# A minibinder against an OmpR family response regulator

The binder covers a surface formed by one helix of the target, the loop leading into it, and the strand and loop that follow. Nonpolar side chains run along this helix, with acidic residues beside them. The target is a DNA-binding response regulator of the OmpR family from Hyphomicrobiales, and the sequence used may represent a single domain.

Target sequence: MPNTLQNLNILIVEDEVITAMDVAATVEYAGGTVLGPCNSVQDALDLIEHNTIHAAILDVNLRDGDVWPLLERLRAHGIFVIVYSSAGLPKEMTKRHPGLSFFHKPMPHAVLARALINAF

Starting binder, 66 residues: MSEAEEIFALPAIVREGDPEAERILQRYYELRQRAGGPPKRAEDRREAEALRRRARRRIEERLREQ

Predicted starting complex, target first:
């Protein structure tokens, strides 16, 4: 019986290499499978289309696109989303997505793994 | 946690200002982006293993410097 992230596929969308790989390491150490990390909205959309994804950790500060349509696409597919960002959520996003998991950078990344475990 | 994942120890080392660790981490990240996950092509898997060995050597060197 899994007591960690075993058998879960976790998408990481983050364009800062050190952060991306540290979050990936945290997920891997908890037994999960990391998709990506990827640094673009388009690569994330491609992974969603071709893979089973149970959860995503999503940075809103991507250089190449607007992450909000990606968030809506993930939630429409029933994917549990954590937003991990140095900026606050816009009020409209908070209203549109009540109960959205949000963690403000910086954070011990074990907190993200715990949040993922608790969601499943 | 796998001993084969010495690369996952590198982010902390890079934060301390280690150019060799940074080169290793950057290249591994690029391999992950190409595959959308763990490297799949034989050439990329061989390169990932070489990066793992380099990471192990750098980690061991840092322990001796302490």
């Amino acid at each position: 019986m899994p007591n960690t992230l075993q058998n879960l596929n976790i998408l990481i969308v983050e364009d800062e290499v050190i952060t991306a790989m540290d979050v990936a390491a945290t997920v891997e150490y908890a037994g999960g499978t990391v998709l990506g990390p990827c640094n673009s909205v388009q690569d994330a959309l491609d992974l969603i289309e071709h893979n089973t994804i149970h959860a995503a950790i999503l940075d809103v500060n991507l250089r190449d696109g607007d992450v909000w349509p990606l968030l809506e696409r993930l939630r429409a597919h029933g994917i549990f989303v954590i937003v991990y960002s140095s900026a606050g959520l816009p009020k409209e996003m908070t209203k549109r997505h009540p109960g959205l998991s949000f963690f403000h950078k910086p954070m011990p990344h074990a907190v993200l793994a715990r949040a993922l475990i608790n969601a499943f | 946690m796998s001993e084969a994942e010495e690369i996952f120890a590198l982010p902390a080392i890079v934060r301390e200002g280690d150019p060799e660790a940074e080169r290793i981490l950057q290249r591994y990240y690029e391999l992950r982006q190409r595959a959308g996950g763990p490297p799949k092509r034989a050439e990329d898997r061989r390169e990932a293993e070489a990066l793992r060995r380099r990471a192990r050597r750098r980690i061991e060197e840092r322990l001796r410097e302490q």

All structures here are predicted, and every effect on binding is a computed judgment of the modelled interface, not a measurement. Each candidate carries one binder mutation and is compared with the template, the best design up to that point.

## Arginines on the two binder helices

R15E, in binder helix 1, is predicted to destabilize the complex strongly. The arginine lies against target I18 and forms a salt bridge with target D22, while the mutant yields no reliable binding mode. Glutamate probably turns that attraction into repulsion.

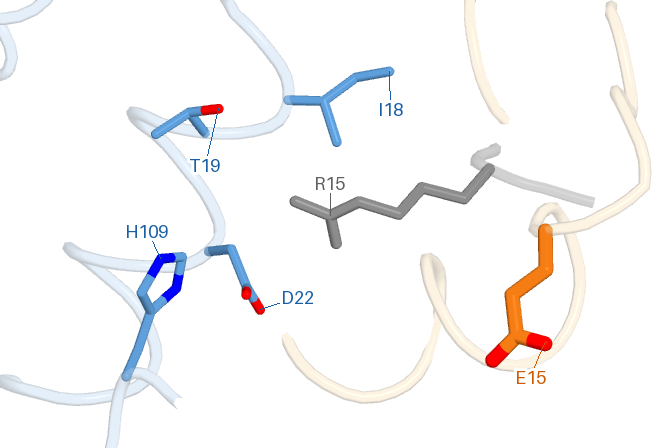
R15E overlaid on the template pose near target I18, T19, D22 and H109, with the old side chain gray, the new one orange and target residues blue. Each close-up shows one of several predicted models, with close polar atoms joined by dashes; the text goes by what most predictions agree on, which may be fewer bonds.

R32E, in helix 2, is strongly disfavored by the calculation. R32 hydrogen-bonds to the backbone of target V34 and G36 and rests on target P37. Glutamate cannot donate these bonds, and the model finds no convincing placement for the binder.

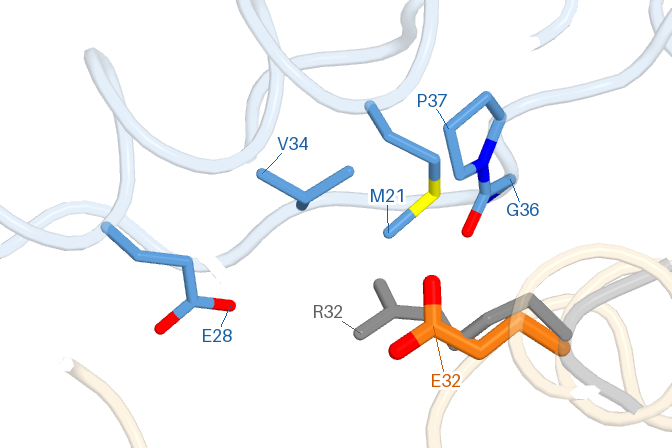
R32E overlaid on the template pose, with target M21, E28, V34, G36 and P37.

The calculation also strongly disfavors R32N, again without settling on a pose. Asparagine can donate hydrogen bonds but is much shorter, which suggests that reach matters here.

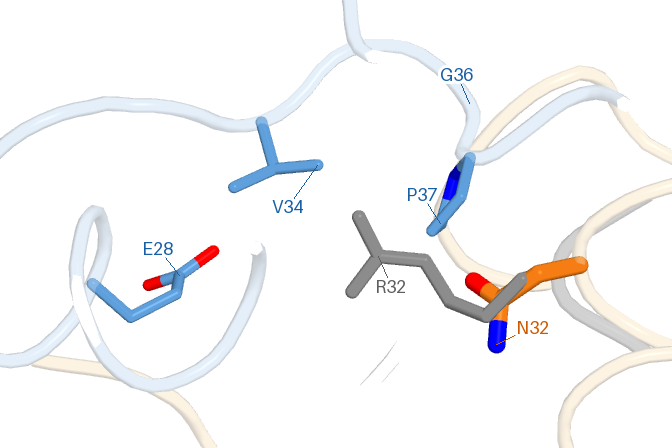
R32N with target E28, V34, G36 and P37.

## Helix 1 against the target helix

A9K is predicted to destabilize the complex by a wide margin. Binder A9 only grazes target Y29, yet lysine leaves the binding mode uncertain. So marginal a contact does not explain the effect.

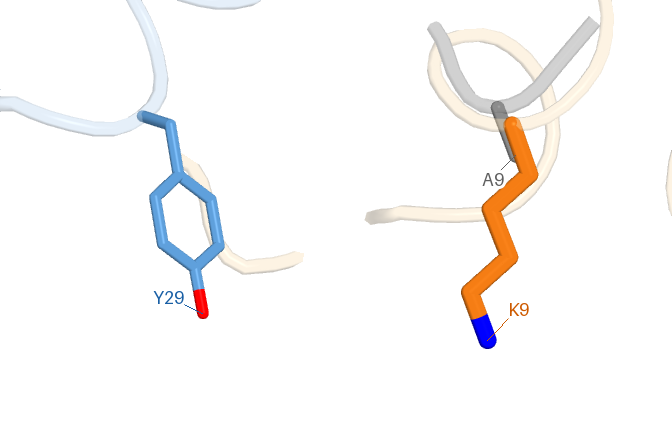
A9K beside target Y29.

V14I is disfavored by the calculation. Isoleucine meets target I18 as valine does, but binder R15 loses contact with that residue and binder F8 with target A24. The extra bulk may push helix 1 slightly out of position.

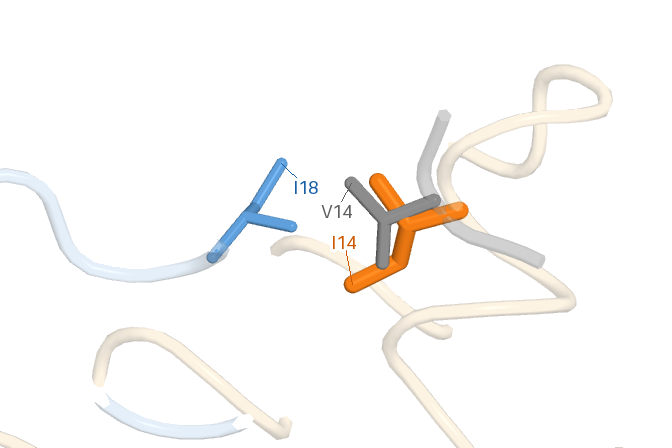
V14I beside target I18.

## Packing around target M21

Y29W, in binder helix 2, is predicted to destabilize the complex. Tryptophan keeps the tyrosine's packing against target V17, A20, M21 and P37 but loses its hydrogen bond to the backbone of target E14, a plausible source of the penalty. Binder L25 also leaves target V17, and binder Q33 trades its hydrogen bond with target N39 for bonds to the backbone of target P37 and N39.

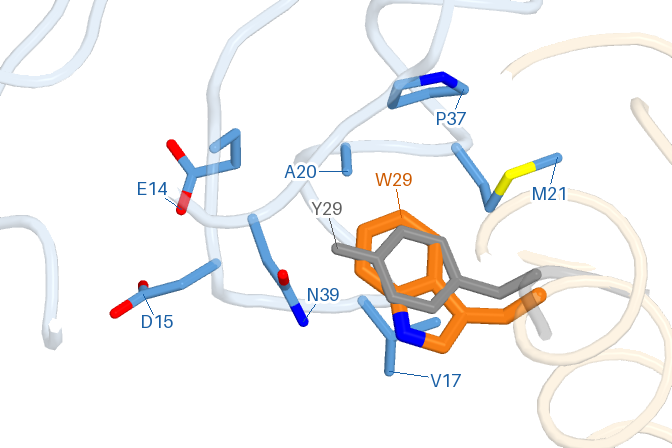
Y29W with target E14, D15, V17, A20, M21, P37 and N39.

The calculation disfavors F8M. In helix 1, the phenylalanine spreads across target M21, A24, A25, E28 and Y29, whereas methionine reaches only A25. A new salt bridge between binder R32 and target E28 apparently fails to offset the loss of the broad ring.

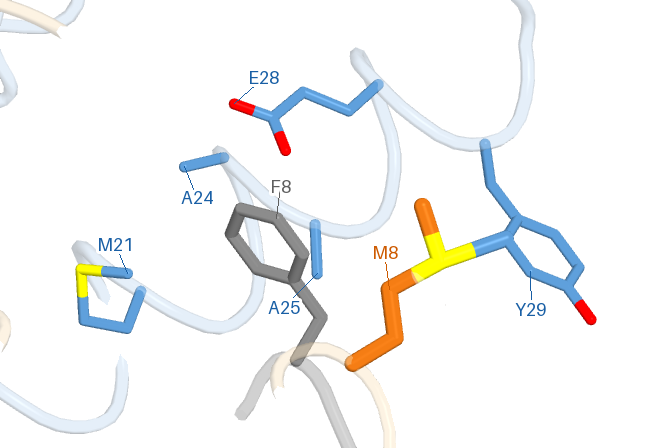
F8M with target M21, A24, A25, E28 and Y29.

For L25Y, the prediction is a large destabilization. The leucine, in helix 2, sits against target V17, I18 and M21, and with tyrosine the binder cannot be placed reliably. This nonpolar patch may lack room for the ring.

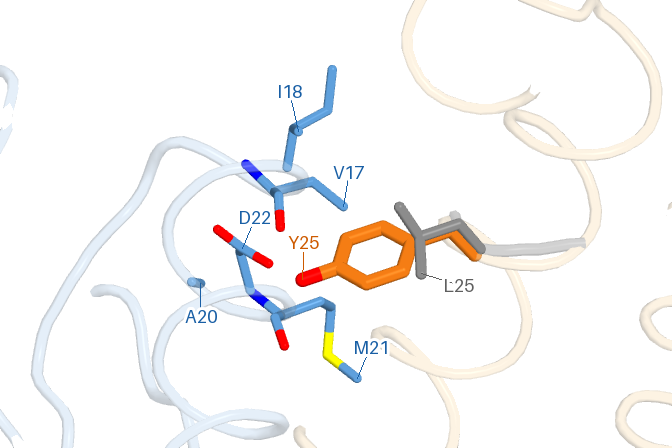
L25Y overlaid on the template pose, with target V17, I18, A20, M21 and D22.

L25W is strongly disfavored as well, and its pose is likewise unresolved. That both large aromatics fare poorly in place of leucine points to a size limit.

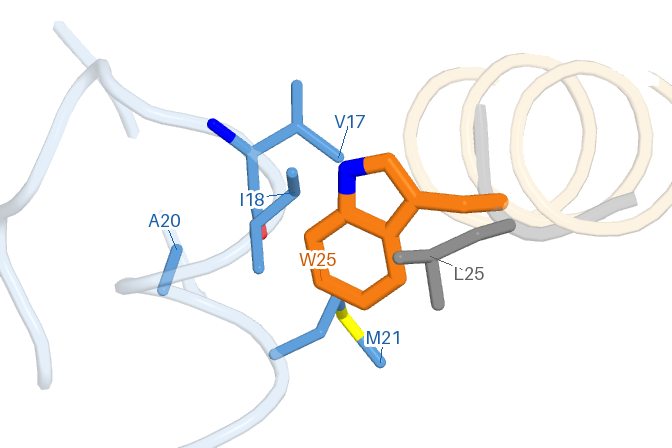
L25W overlaid on the template pose, with target V17, I18, A20 and M21.

## Helix 2 and the following loop

R32L is predicted to destabilize the complex strongly. Leucine touches target M21 but gives up the arginine's backbone hydrogen bonds and its contact with target P37. Binder Q33 gains packing on target N39, while the backbone bond between binder G36 and target G36 disappears. All the replacements at position 32 are consistent with a need for a long, positively charged donor.

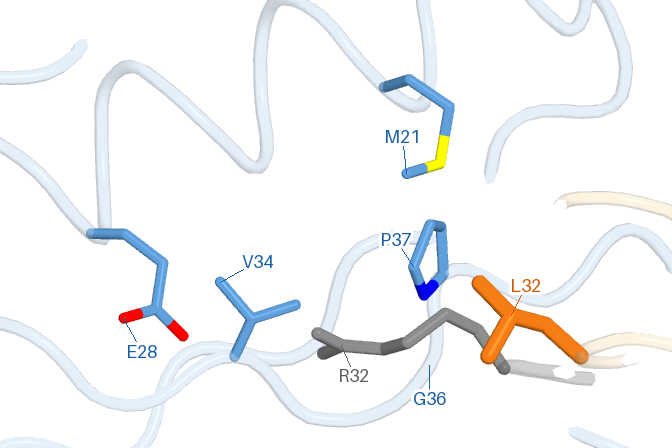
R32L with target M21, E28, V34, G36 and P37.

Y28R leaves the predicted stability essentially unchanged and is not adopted. The tyrosine lies on target M21, which arginine only brushes. Binder F8 shifts from target M21, A24 and E28 toward T26, while binder I7 picks up target A25 and binder R32 picks up M21. These gains and losses may cancel.

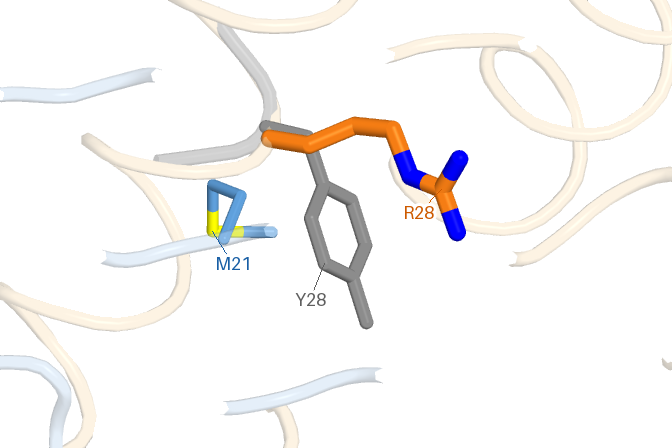
Y28R beside target M21.

G36S, in the loop after helix 2, is disfavored by the calculation. Serine preserves the backbone hydrogen bond to target G36 and adds contact with target L47. Binder R32 gains the salt bridge to target E28, and binder F8 loses target A24. The contacts offer no clear cause, though glycine may better suit the loop's backbone geometry.

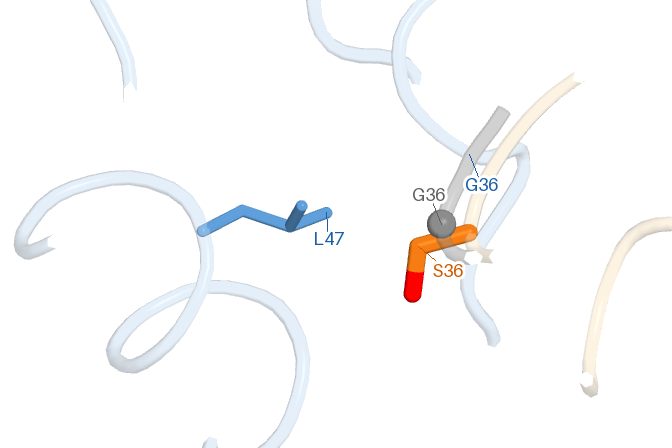
G36S with target G36 and L47.

## Contacts at target I18 and E28

V14A is predicted to stabilize the complex and becomes the template. Alanine still touches target I18. Binder R15 gains a hydrogen bond to target T19, binder R32 pairs with target E28, and binder F8 moves from target M21, A24 and E28 toward T26. Given the result with isoleucine, a smaller side chain may let helix 1 settle better. The R32 salt bridge alone is an unlikely explanation, since it also appears in disfavored candidates.

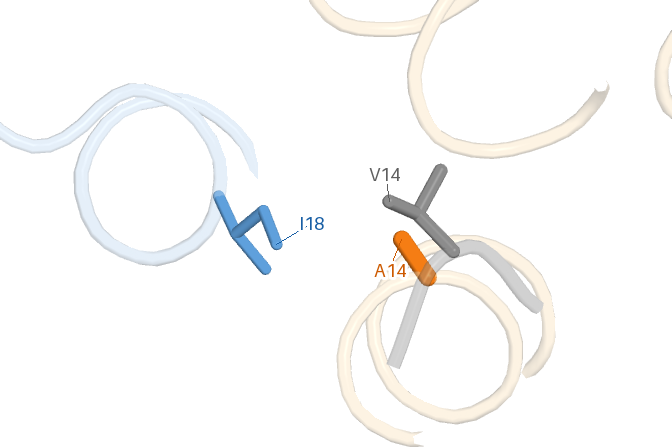
V14A beside target I18.

P38Q is favored by the calculation and joins V14A in the template. The loop proline makes only glancing contact with target V34, whereas glutamine hydrogen-bonds to target E28. A flexible amide donor suits this carboxylate, and the new bond probably accounts for the gain.

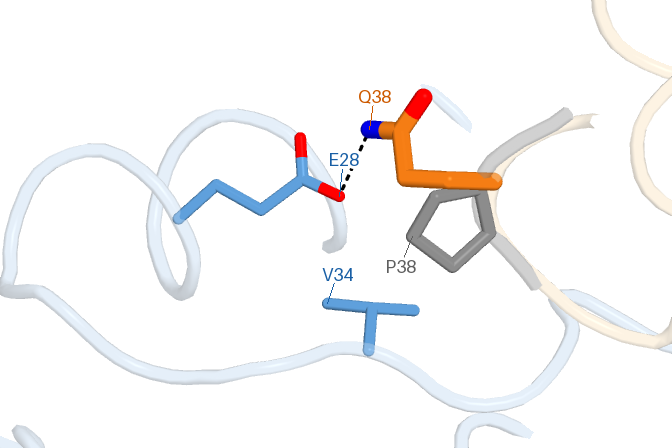
P38Q with target E28 and V34.

## The site beside target E14

Y29I is predicted to destabilize the complex substantially. Isoleucine retains target V17, M21 and P37 but loses the packing on A20 and the bond to the E14 backbone. Binder Q33 no longer bonds to target N39, and binder E3 leaves target Y29. A short, branched side chain seems unable to span this site.

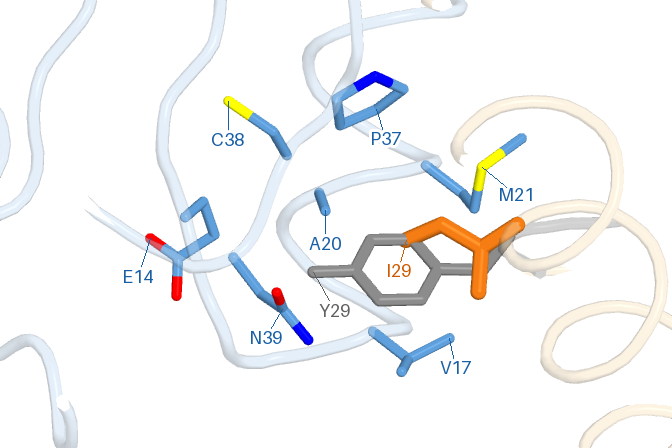
Y29I with target E14, V17, A20, M21, P37, C38 and N39.

The calculation strongly disfavors Y29R, for which no dependable pose emerges. Arginine has length and donor groups, but would bring a charge into largely nonpolar surroundings. Of the residues tried, tyrosine appears to be the only one that combines ring packing with a well-placed donor.

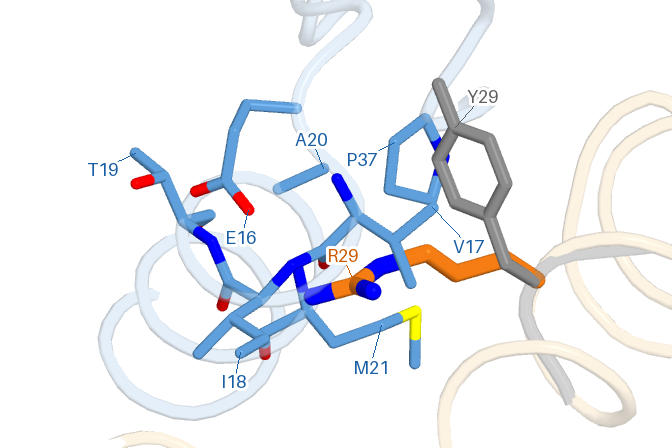
Y29R overlaid on the template pose, with target E16, V17, I18, T19, A20, M21 and P37.

## Helix 1 over target I18

A14S is strongly disfavored by the calculation. The alanine rests against target I18, and serine leaves the binder without a well-defined position. A hydroxyl is probably a poor match for this nonpolar contact, so small size alone seems insufficient.

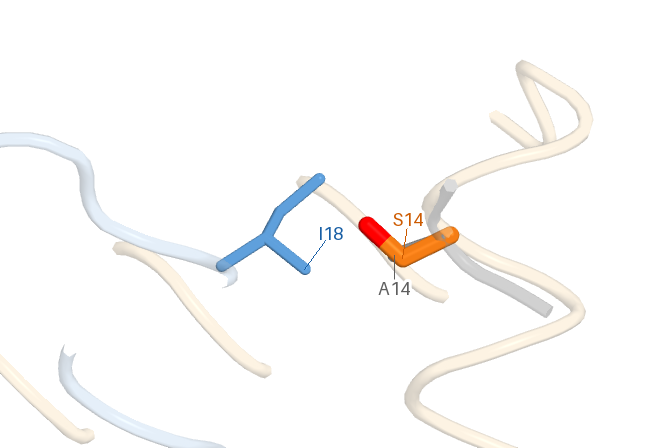
A14S overlaid on the template pose, beside target I18.

P11I is predicted to stabilize the complex and is retained. In the template, the proline contacts only target D22; isoleucine keeps that contact and extends to target I18, which binder A14 no longer touches. The start of helix 1 also rearranges: binder A4 meets target A25, and binder E5 replaces binder E3 and I7 against target Y29. Added nonpolar packing, and perhaps a more regular helix without proline, may outweigh the close approach of binder E3 to the like-charged target E28.

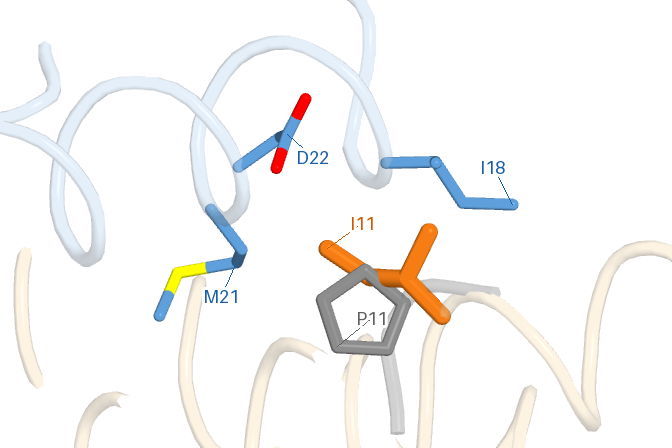
P11I with target I18, M21 and D22.

## What the target asks of a binder

The best design combines V14A, P38Q and P11I. The calculation favors it strongly over the starting binder and models its interface with confidence.

Final binder: MSEAEEIFALIAIAREGDPEAERILQRYYELRQRAGGQPKRAEDRREAEALRRRARRRIEERLREQ

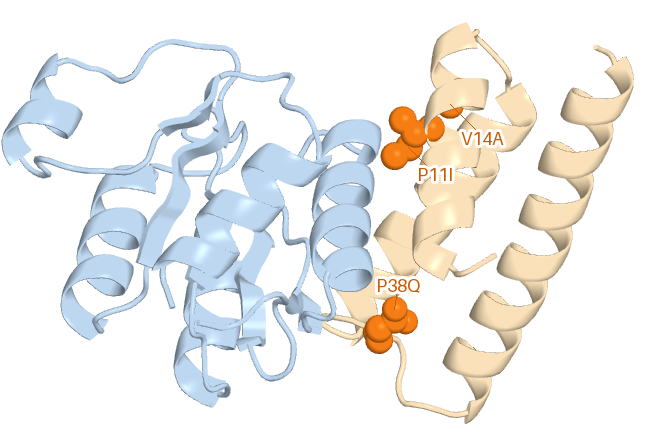
The final complex, with the target pale blue, the binder pale orange and side chains that differ from the start as orange spheres.

The predictions favor nonpolar coverage of the target helix. Binder position 8 prefers a broad ring, here phenylalanine against target A25, T26, Y29 and H109. Isoleucine at position 11 covers target I18, position 14 does best as a small nonpolar alanine, and position 25 suits leucine against target M21. Position 28 is more tolerant, accepting tyrosine or arginine.

The favored polar anchors come from helix 2 and its loop. Binder Y29 packs among target V17, A20, M21 and P37 while bonding to the E14 backbone, and binder Q33 bonds to target N39. Binder R32 and Q38 both engage target E28, and glycine at binder position 36 pairs with the backbone of target G36.

The calculations argue against large aromatics at binder position 25, extra bulk or a hydroxyl at 14, methionine at 8, lysine at 9, serine at 36, and every tested replacement of binder Y29 or R32. They also disfavor glutamate at position 15, although the original arginine's salt bridge to target D22 is not among the contacts of the final model.